Scientist: The site on this DUF3783 domain-containing protein from Spirochaetaceae mixes greasy side chains with acidic and basic patches. How does a minibinder cover the first while satisfying the others?

The target is: MSTTNEQKYLENKVVIMNGFTHEEIHRVMRAVKQEFEAPRDLIFAMTTEQSLEMKLKDLIVDMSEDHEYLRKNPPKIKSAP

The starting binder is: NREERREIWYEVKTEVLNLVLEEQKEEEEEEEEEPIDIEDVLLLLEFLYLSNGGENFSEFGFSLEELKGEEGIKEFVKKIVEFIRKIIRRARRQ

Here is the predicted structure of the unmutated complex.
């Protein structure tokens, strides 16, 4: 059942929000941002009809895989050159 | 599929960040508006992507096929920018 990656992913800090408006979600994320030095290390997500049908462990693994991808593939900002 | 969604969201995220930065430069003559914190934009973009595995574009009225074209991505980017700016500015009014 468990894999090496699964064990690592289950150590992530995950914040799953259900029943909040988008404005409230932003306020929550901002408040948490102030409490952590690296807030983008946290995984923030709201529930959806699809995620509510998933086992929580599987959801955390799935989000962790995408979060790792995002960290390896940061967007390129074209501000000066 | 997952790879297609990742490629689309990488481009969308990049264009959203660039457009937000461009709009802030153009708004310099109206000094009453505080600049948007790019880290807040990044957090919201990650939140949107992670919440539905990159499929939340349908909530904005777009299909995956529309987002494979340049015009579809441009329209989606504009809607995301409008969404993010609205949320961030409303949070400042409490």
């Amino acid at each position: 059942m468990s894999t090496t990656n699964e064990q690592k992913y289950l150590e992530n800090k995950v914040v799953i929000m259900n029943g909040f408006t988008h404005e409230e979600i932003h306020r929550v994320m901002r408040a948490v941002k102030q409490e952590f030095e690296a807030p983008r290390d946290l995984i923030f997500a709201m529930t959806t009809e699809q995620s509510l049908e998933m086992k929580l462990k599987d959801l955390i693994v799935d989000m962790s895989e995408d979060h790792e991808y995002l960290r390896k593939n940061p967007p390129k900002i074209k501000s000066a050159p | 599929n997952r790879e297609e969604r990742r490629e689309i969201w990488y481009e969308v995220k990049t264009e959203v960040l660039n457009l937000v930065l461009e709009e802030q430069k153009e708004e310099e003559e109206e000094e009453e508006e505080e600049p948007i914190d790019i880290e807040d934009v990044l957090l919201l973009l990650e939140f949107l992507y992670l919440s539905n595995g990159g499929e939340n574009f349908s909530e904005f009225g777009f299909s995956l096929e529309e987002l494979k074209g340049e015009e579809g991505i441009k329209e989606f980017v504009k809607k995301i920018v409008e969404f993010i700016r609205k949320i961030i500015r409303r949070a400042r009014r409490q």

Colleague: Its second helix lies across target Met17, Ile25, Met29 and Phe44. Its first runs from the acidic patch around target Asp66 to a proline-rich loop, and its fourth meets target His22 and His26. All structures and binding outcomes here come from prediction, with nothing measured experimentally.

Scientist: With that design as the reference, what do Arg6Met, Leu43Ile and Ile87Thr do to the binder?

Colleague: They are predicted to weaken binding. On the first helix, Met6 packs against target Asp66 but cannot keep arginine's salt bridge. Ile43 trades target Pro39 and Arg40 for Met29, and Thr87 loses target His22. Any of these could contribute.

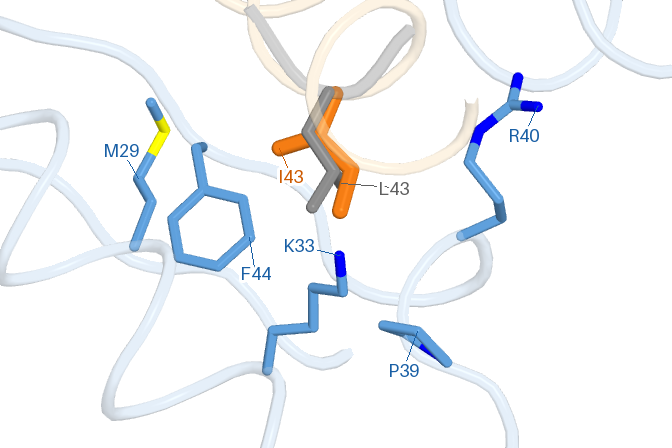
Leu43Ile near target Met29, Lys33 and Phe44, with the old side chain gray, the new orange and target residues blue. The close-ups each come from a single predicted structure, whose polar contacts are dashed; a bond that most other predictions lack is treated as absent in the text.

Scientist: And Leu21Thr, Phe47Ile and Tyr49Asn?

Colleague: That trial ranks far lower, with no reliable placement of the binder. In the reference, second-helix Phe47 touches target Met17, Ile25, Met29 and Phe44 through Met46. Tyr49 covers target Asp66 and Leu70, and Leu21 meets target Ile77. Shrinking all three probably removes too much nonpolar surface.

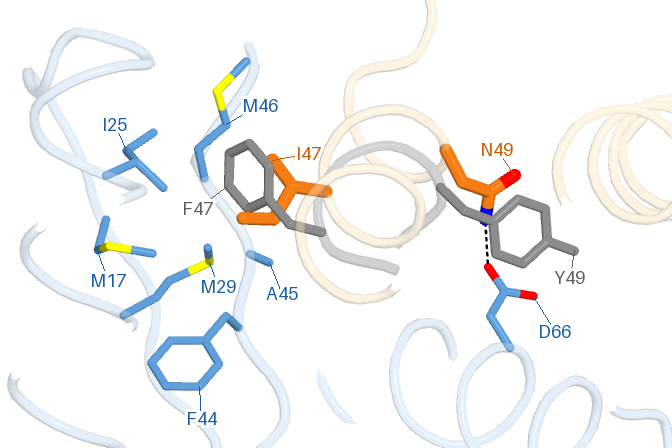
Phe47Ile and Tyr49Asn near target Met29, Phe44 and Asp66.

Scientist: What about Arg6Val, Glu39Trp and Phe47Val?

Colleague: This is a much poorer predicted binder, again without a trustworthy pose. Glu39 only grazes target Lys33 and Arg40, so I suspect the other edits more: valine can neither pair with target Asp66 nor fill a phenyl ring's space.

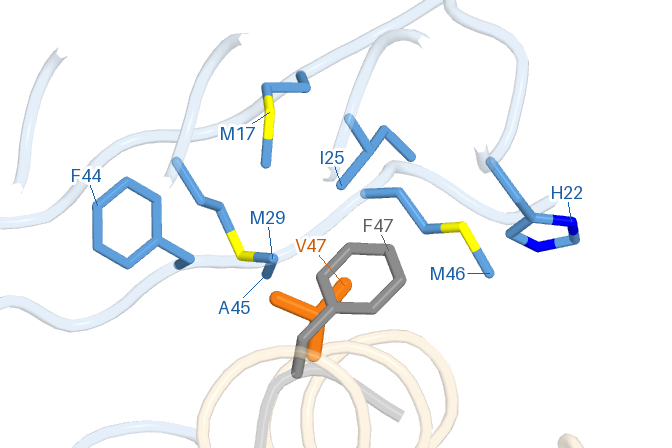
Phe47Val among target Met17, Ile25, Met29 and Phe44.

Scientist: Glu39Arg with Leu50Phe, both on the second helix?

Colleague: The modelled interface deteriorates sharply, leaving no dependable pose. Leu50 normally sits against target Asp66, His67 and Leu70, where a ring may be too bulky. Arg39 could also repel target Lys33 and Arg40.

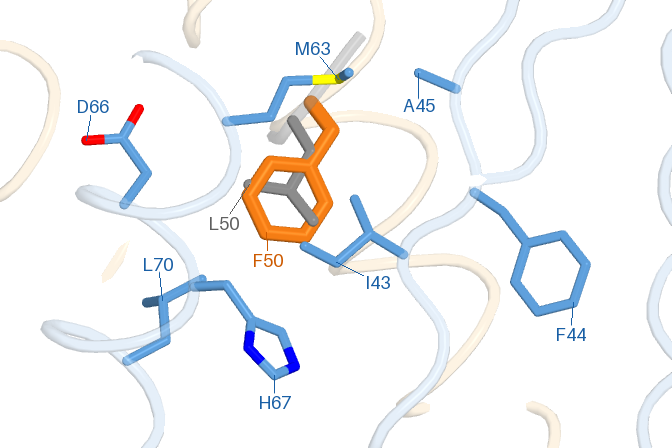
Leu50Phe beside target Asp66, His67 and Leu70.

Scientist: Leu43Asp and Leu48Phe, on the same helix?

Colleague: These are predicted to strengthen binding, and the design becomes the reference. Asp43 replaces leucine's packing with salt bridges to target Lys33 and Arg40, though binder Asp37 and Asp40 lose theirs to Lys33. Phe48 reaches target His22 and Met46, where leucine had no steady partner. Either charge pairing or added coverage could be responsible.

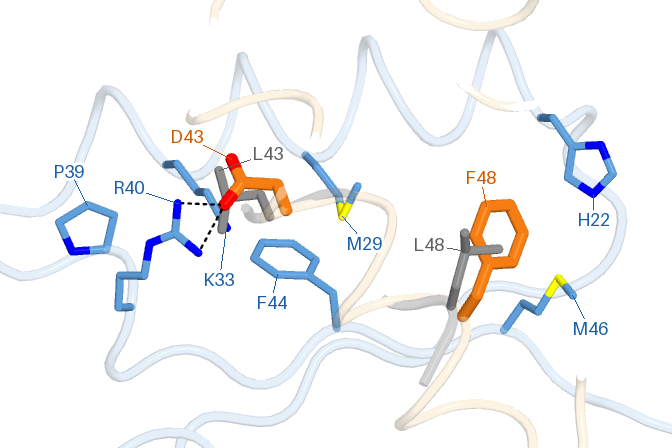
Leu43Asp and Leu48Phe with target His22, Lys33, Arg40 and Met46.

Scientist: Next, Leu21Lys and Asn56Gln?

Colleague: The ranking is essentially unchanged, so the reference stays. Leu21 only brushes the target loop, and Lys21 hydrogen-bonds to the backbone of target Lys78 without evident benefit. Position 56, on the third helix, has no lasting contact either way.

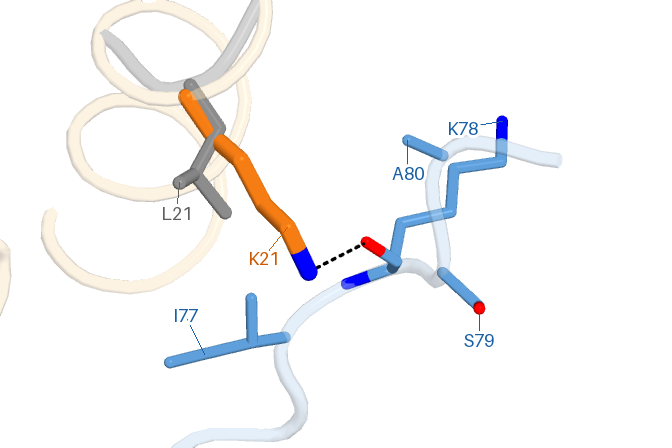
Leu21Lys near target Ile77 and Lys78.

Scientist: Phe48Met, Ser51Glu and Gly53Ala?

Colleague: Together they rank much lower. Met48 loses the ring's contacts, and Glu51 loses serine's hydrogen bond to the backbone of target Met46. A small hydroxyl probably suits that strand better than a long acid. Ala53, in a loop, makes no steady contact.

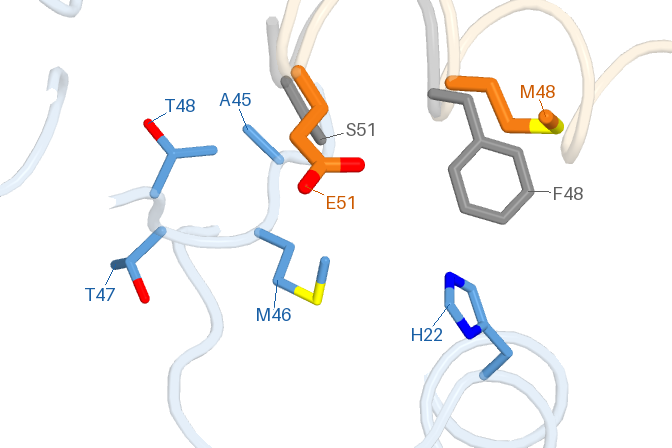
Ser51Glu and Phe48Met near target His22, Ala45 and Met46.

Scientist: How do Phe47Asn, Leu50Asp and Phe83Met fare?

Colleague: They are predicted to weaken binding greatly. Asn47 keeps only target Met29. Asp50 swaps its packing for a hydrogen bond to target His67, and fourth-helix Met83 hardly reaches target His22. Polar groups are likely a costly substitute for nonpolar packing here.

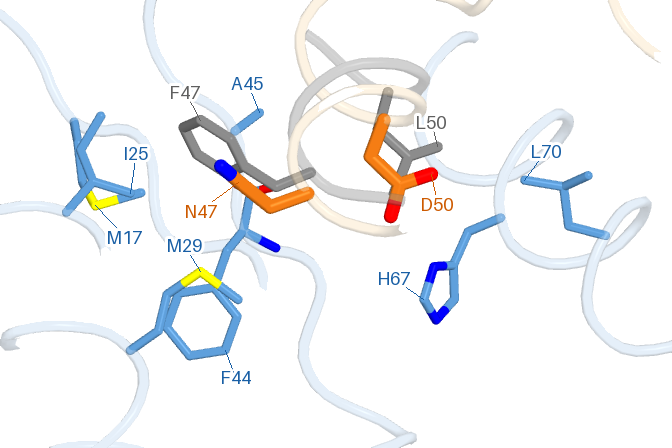
Phe47Asn and Leu50Asp with target Met29, Phe44, His67 and Leu70.

Scientist: And Leu44Met, Asn52Asp and Leu67Val?

Colleague: The modelled interface improves, making this the reference. The edited residues don't explain why: Met44 keeps target His26 but loses Met29, Asp52 still skims target Thr48, and Val67 sits in a loop without steady contact. The gain may lie on the first helix, where binder Glu15 now pairs with target Lys78 and binder Asn18 bonds to the backbone of target Lys76.

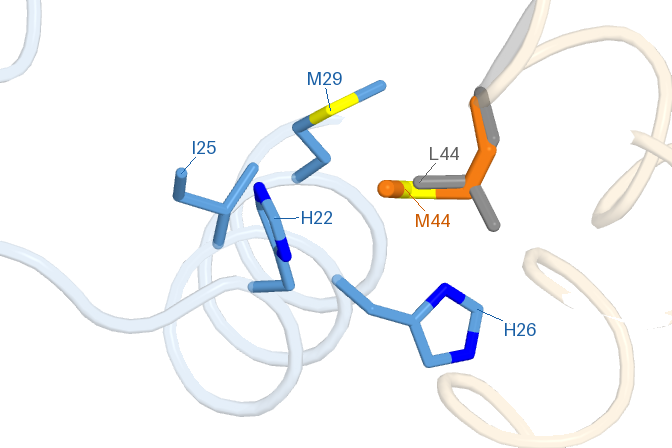
Leu44Met beside target His26 and Met29.

Scientist: Arg6Tyr and Leu21Phe, on the first helix?

Colleague: They give a poorer predicted binder. Tyr6 hydrogen-bonds to target Asp66, but the salt bridge and the bond to target Glu65's backbone disappear. Phe21 loses target Ile77. A neutral hydroxyl may not replace a positive charge at this acidic patch.

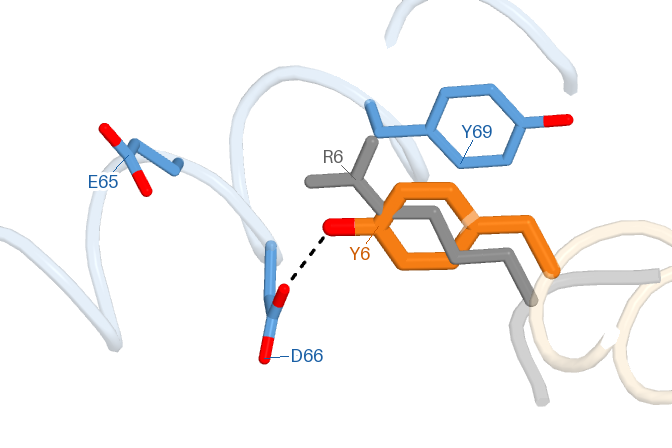
Arg6Tyr facing target Glu65, Asp66 and Tyr69.

Scientist: What about Ile88Gln and Gln94Arg, near the binder's end?

Colleague: The design ranks far lower. Gln88 gives up isoleucine's packing on target His26, and the terminal Arg94 loses glutamine's hydrogen bond to target Arg27. Repulsion between the arginines is plausible, though unproven.

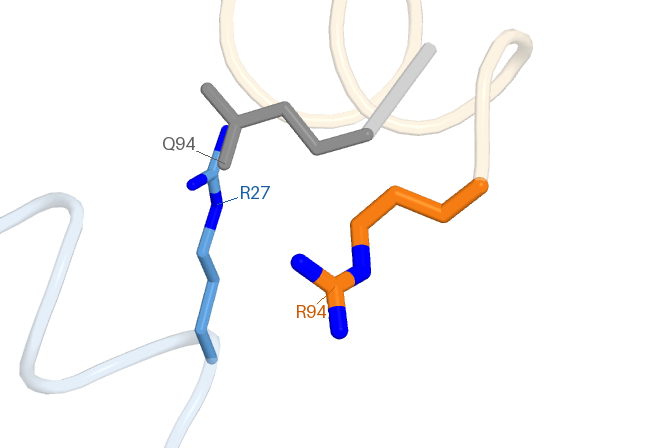
Gln94Arg near target Arg27, with the old binder overlaid on the new pose.

Scientist: Tyr10Lys with Leu17Lys?

Colleague: Predicted binding weakens drastically, and no pose is credible. In the reference, Tyr10 rests on target Asn73, and Leu17 on target Pro75 and Ile77. Lysines probably pack less well there and add positive charge near an already basic loop.

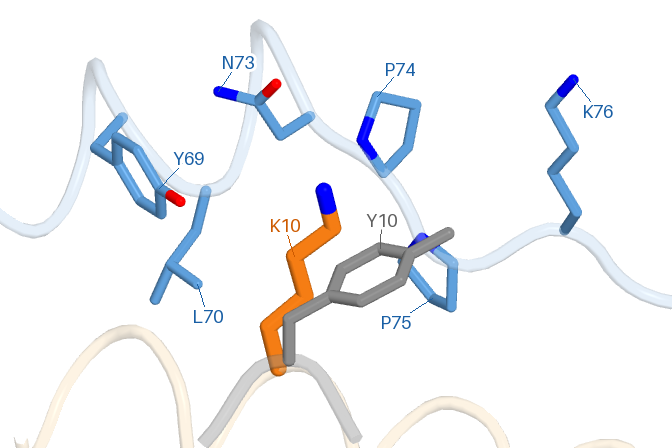
Tyr10Lys alongside target Asn73, Pro74 and Pro75.

Scientist: Leu17Trp, Phe47Met and Phe48Asn?

Colleague: This trial ranks lower. Trp17 shifts from target Pro75 to Pro81, keeping Ile77. Met47 retains most of phenylalanine's partners but misses target Met17, and Asn48 loses target His22. Methionine seems a partial substitute, although the accompanying edits blur its effect.

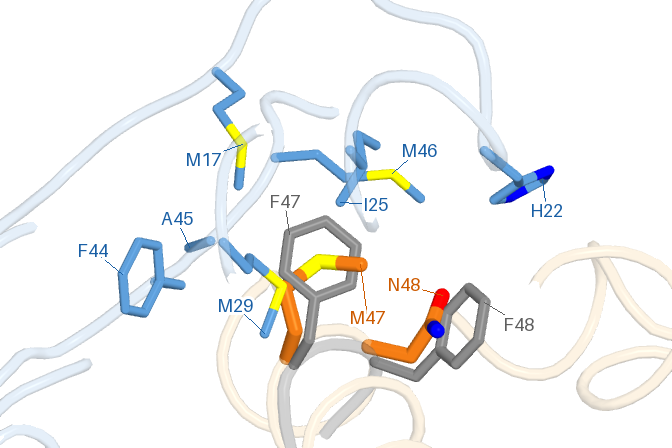
Phe47Met and Phe48Asn among target Met17, His22, Met29 and Phe44.

Scientist: Arg2Phe, Thr14Tyr and Tyr49Phe?

Colleague: The modelled interface deteriorates badly. Phe2 forfeits arginine's salt bridges to target Glu65 and Asp66, and its bond to target Asp62's backbone. Tyr14 moves from target Lys78 to Lys76 and Ile77, while Phe49 keeps tyrosine's partners. The lost charge is my main suspect.

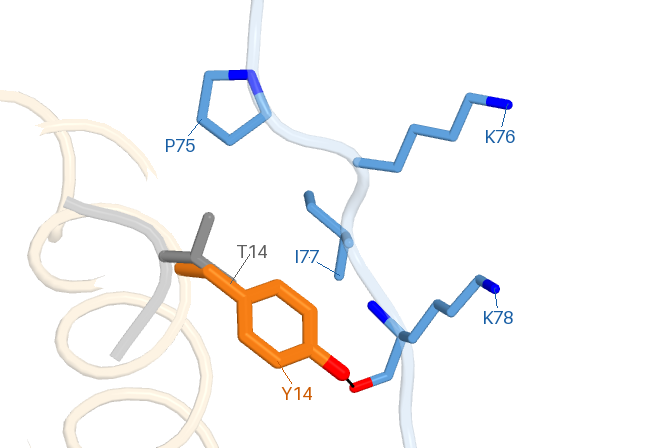
Thr14Tyr against target Lys76, Ile77 and Lys78.

Scientist: And Arg6Val, Lys13Val and Arg90Met?

Colleague: The result is a far poorer predicted binder. Val6 loses the salt bridge to target Asp66, Val13 the hydrogen bond to target Asn73's backbone, and fourth-helix Met90 the salt bridge to target Glu23. All three still pack, suggesting that packing alone cannot replace those polar links.

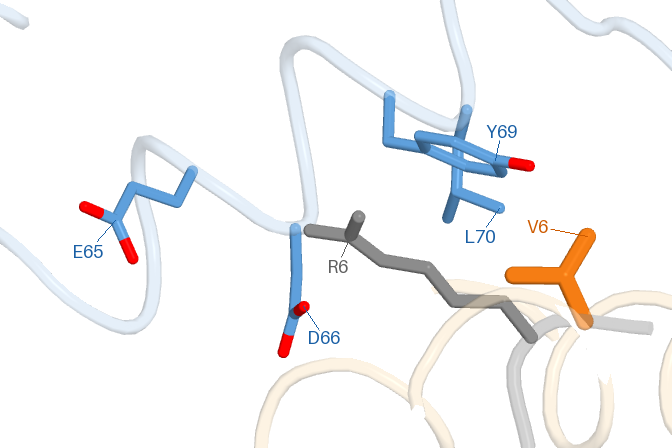
Arg6Val near target Asp66, Tyr69 and Leu70.

Scientist: Lys13Arg, Glu39Gln and Asp52His?

Colleague: They rank higher and enter the reference. Arg13 keeps lysine's contacts with target Leu70 and Asn73 and adds Pro75, despite lying near the like-charged target Arg71. His52 packs on target Met46 and Thr48, improving on aspartate's glancing touch. Neither residue at position 39 holds a contact, so the added packing is the likelier cause.

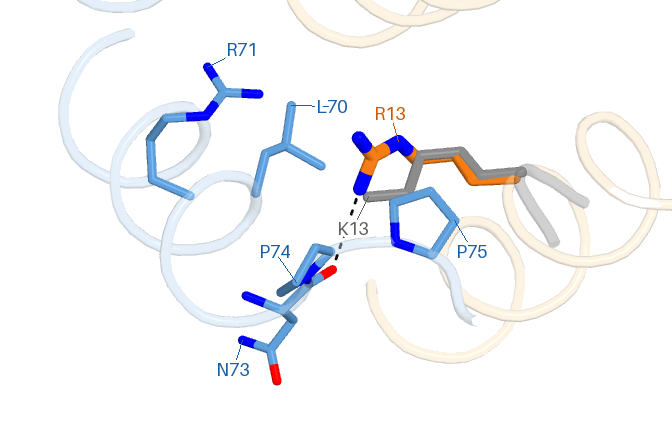
Lys13Arg with target Leu70, Arg71, Asn73 and Pro75.

Scientist: Asn1Ser, Leu50Gly and Ile87Thr?

Colleague: These are predicted to weaken binding. Gly50 abandons target Asp66, His67 and Leu70, barely reaching Met63, and glycine may also loosen the helix. Thr87 keeps target His22 and adds Glu23, while position 1 stays unengaged. The missing leucine seems the strongest explanation.

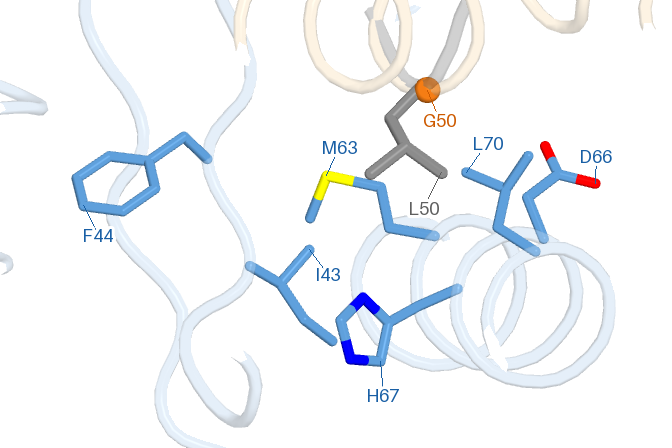
Leu50Gly near target Met63, Asp66, His67 and Leu70.

Scientist: Which design is best overall?

Colleague: The one carrying Lys13Arg, Glu39Gln, Leu43Asp, Leu44Met, Leu48Phe, Leu67Val and, by way of aspartate, Asn52His. It ranks far above the start, with a confidently predicted interface.

Its sequence is: NREERREIWYEVRTEVLNLVLEEQKEEEEEEEEEPIDIQDVLDMLEFFYLSHGGENFSEFGFSLEEVKGEEGIKEFVKKIVEFIRKIIRRARRQ

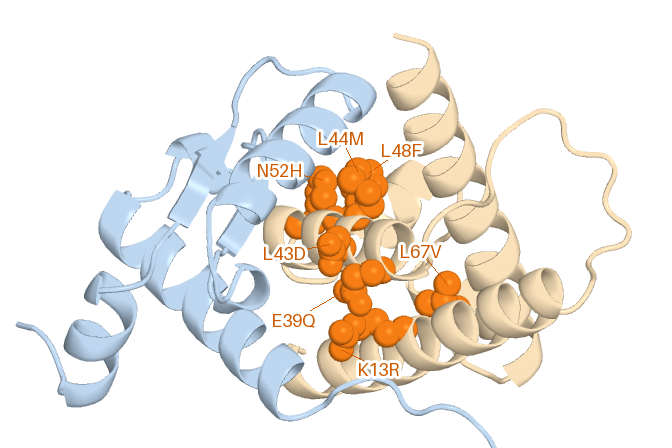
The final complex, with the target pale blue, the binder pale orange and side chains differing from the start as orange spheres.

Scientist: So what does this target want from a binder?

Colleague: The predictions favor a nonpolar center on the binder's second helix: Phe47 in the target's Met17, Ile25, Met29 and Phe44 pocket, medium-sized Leu50 against target His67 and Leu70, and small Ser51 bonding to the target strand. Rings at binder positions 48 and 52 extend the coverage.

Around that center, they favor complementary charges: binder Arg2 and Arg6 at the target's Glu65 and Asp66 patch, binder Asp43 at target Lys33, and binder Arg90 at target Glu23. Binder Tyr10, Arg13 and Leu17 hold the target loop, while binder Ile88 covers target His26.

Avoid shrinking the central side chains or making them polar, enlarging binder position 50 or 51, removing those arginines, or putting lysines at binder positions 10 and 17. Since every trial combines edits, each individual preference remains an inference.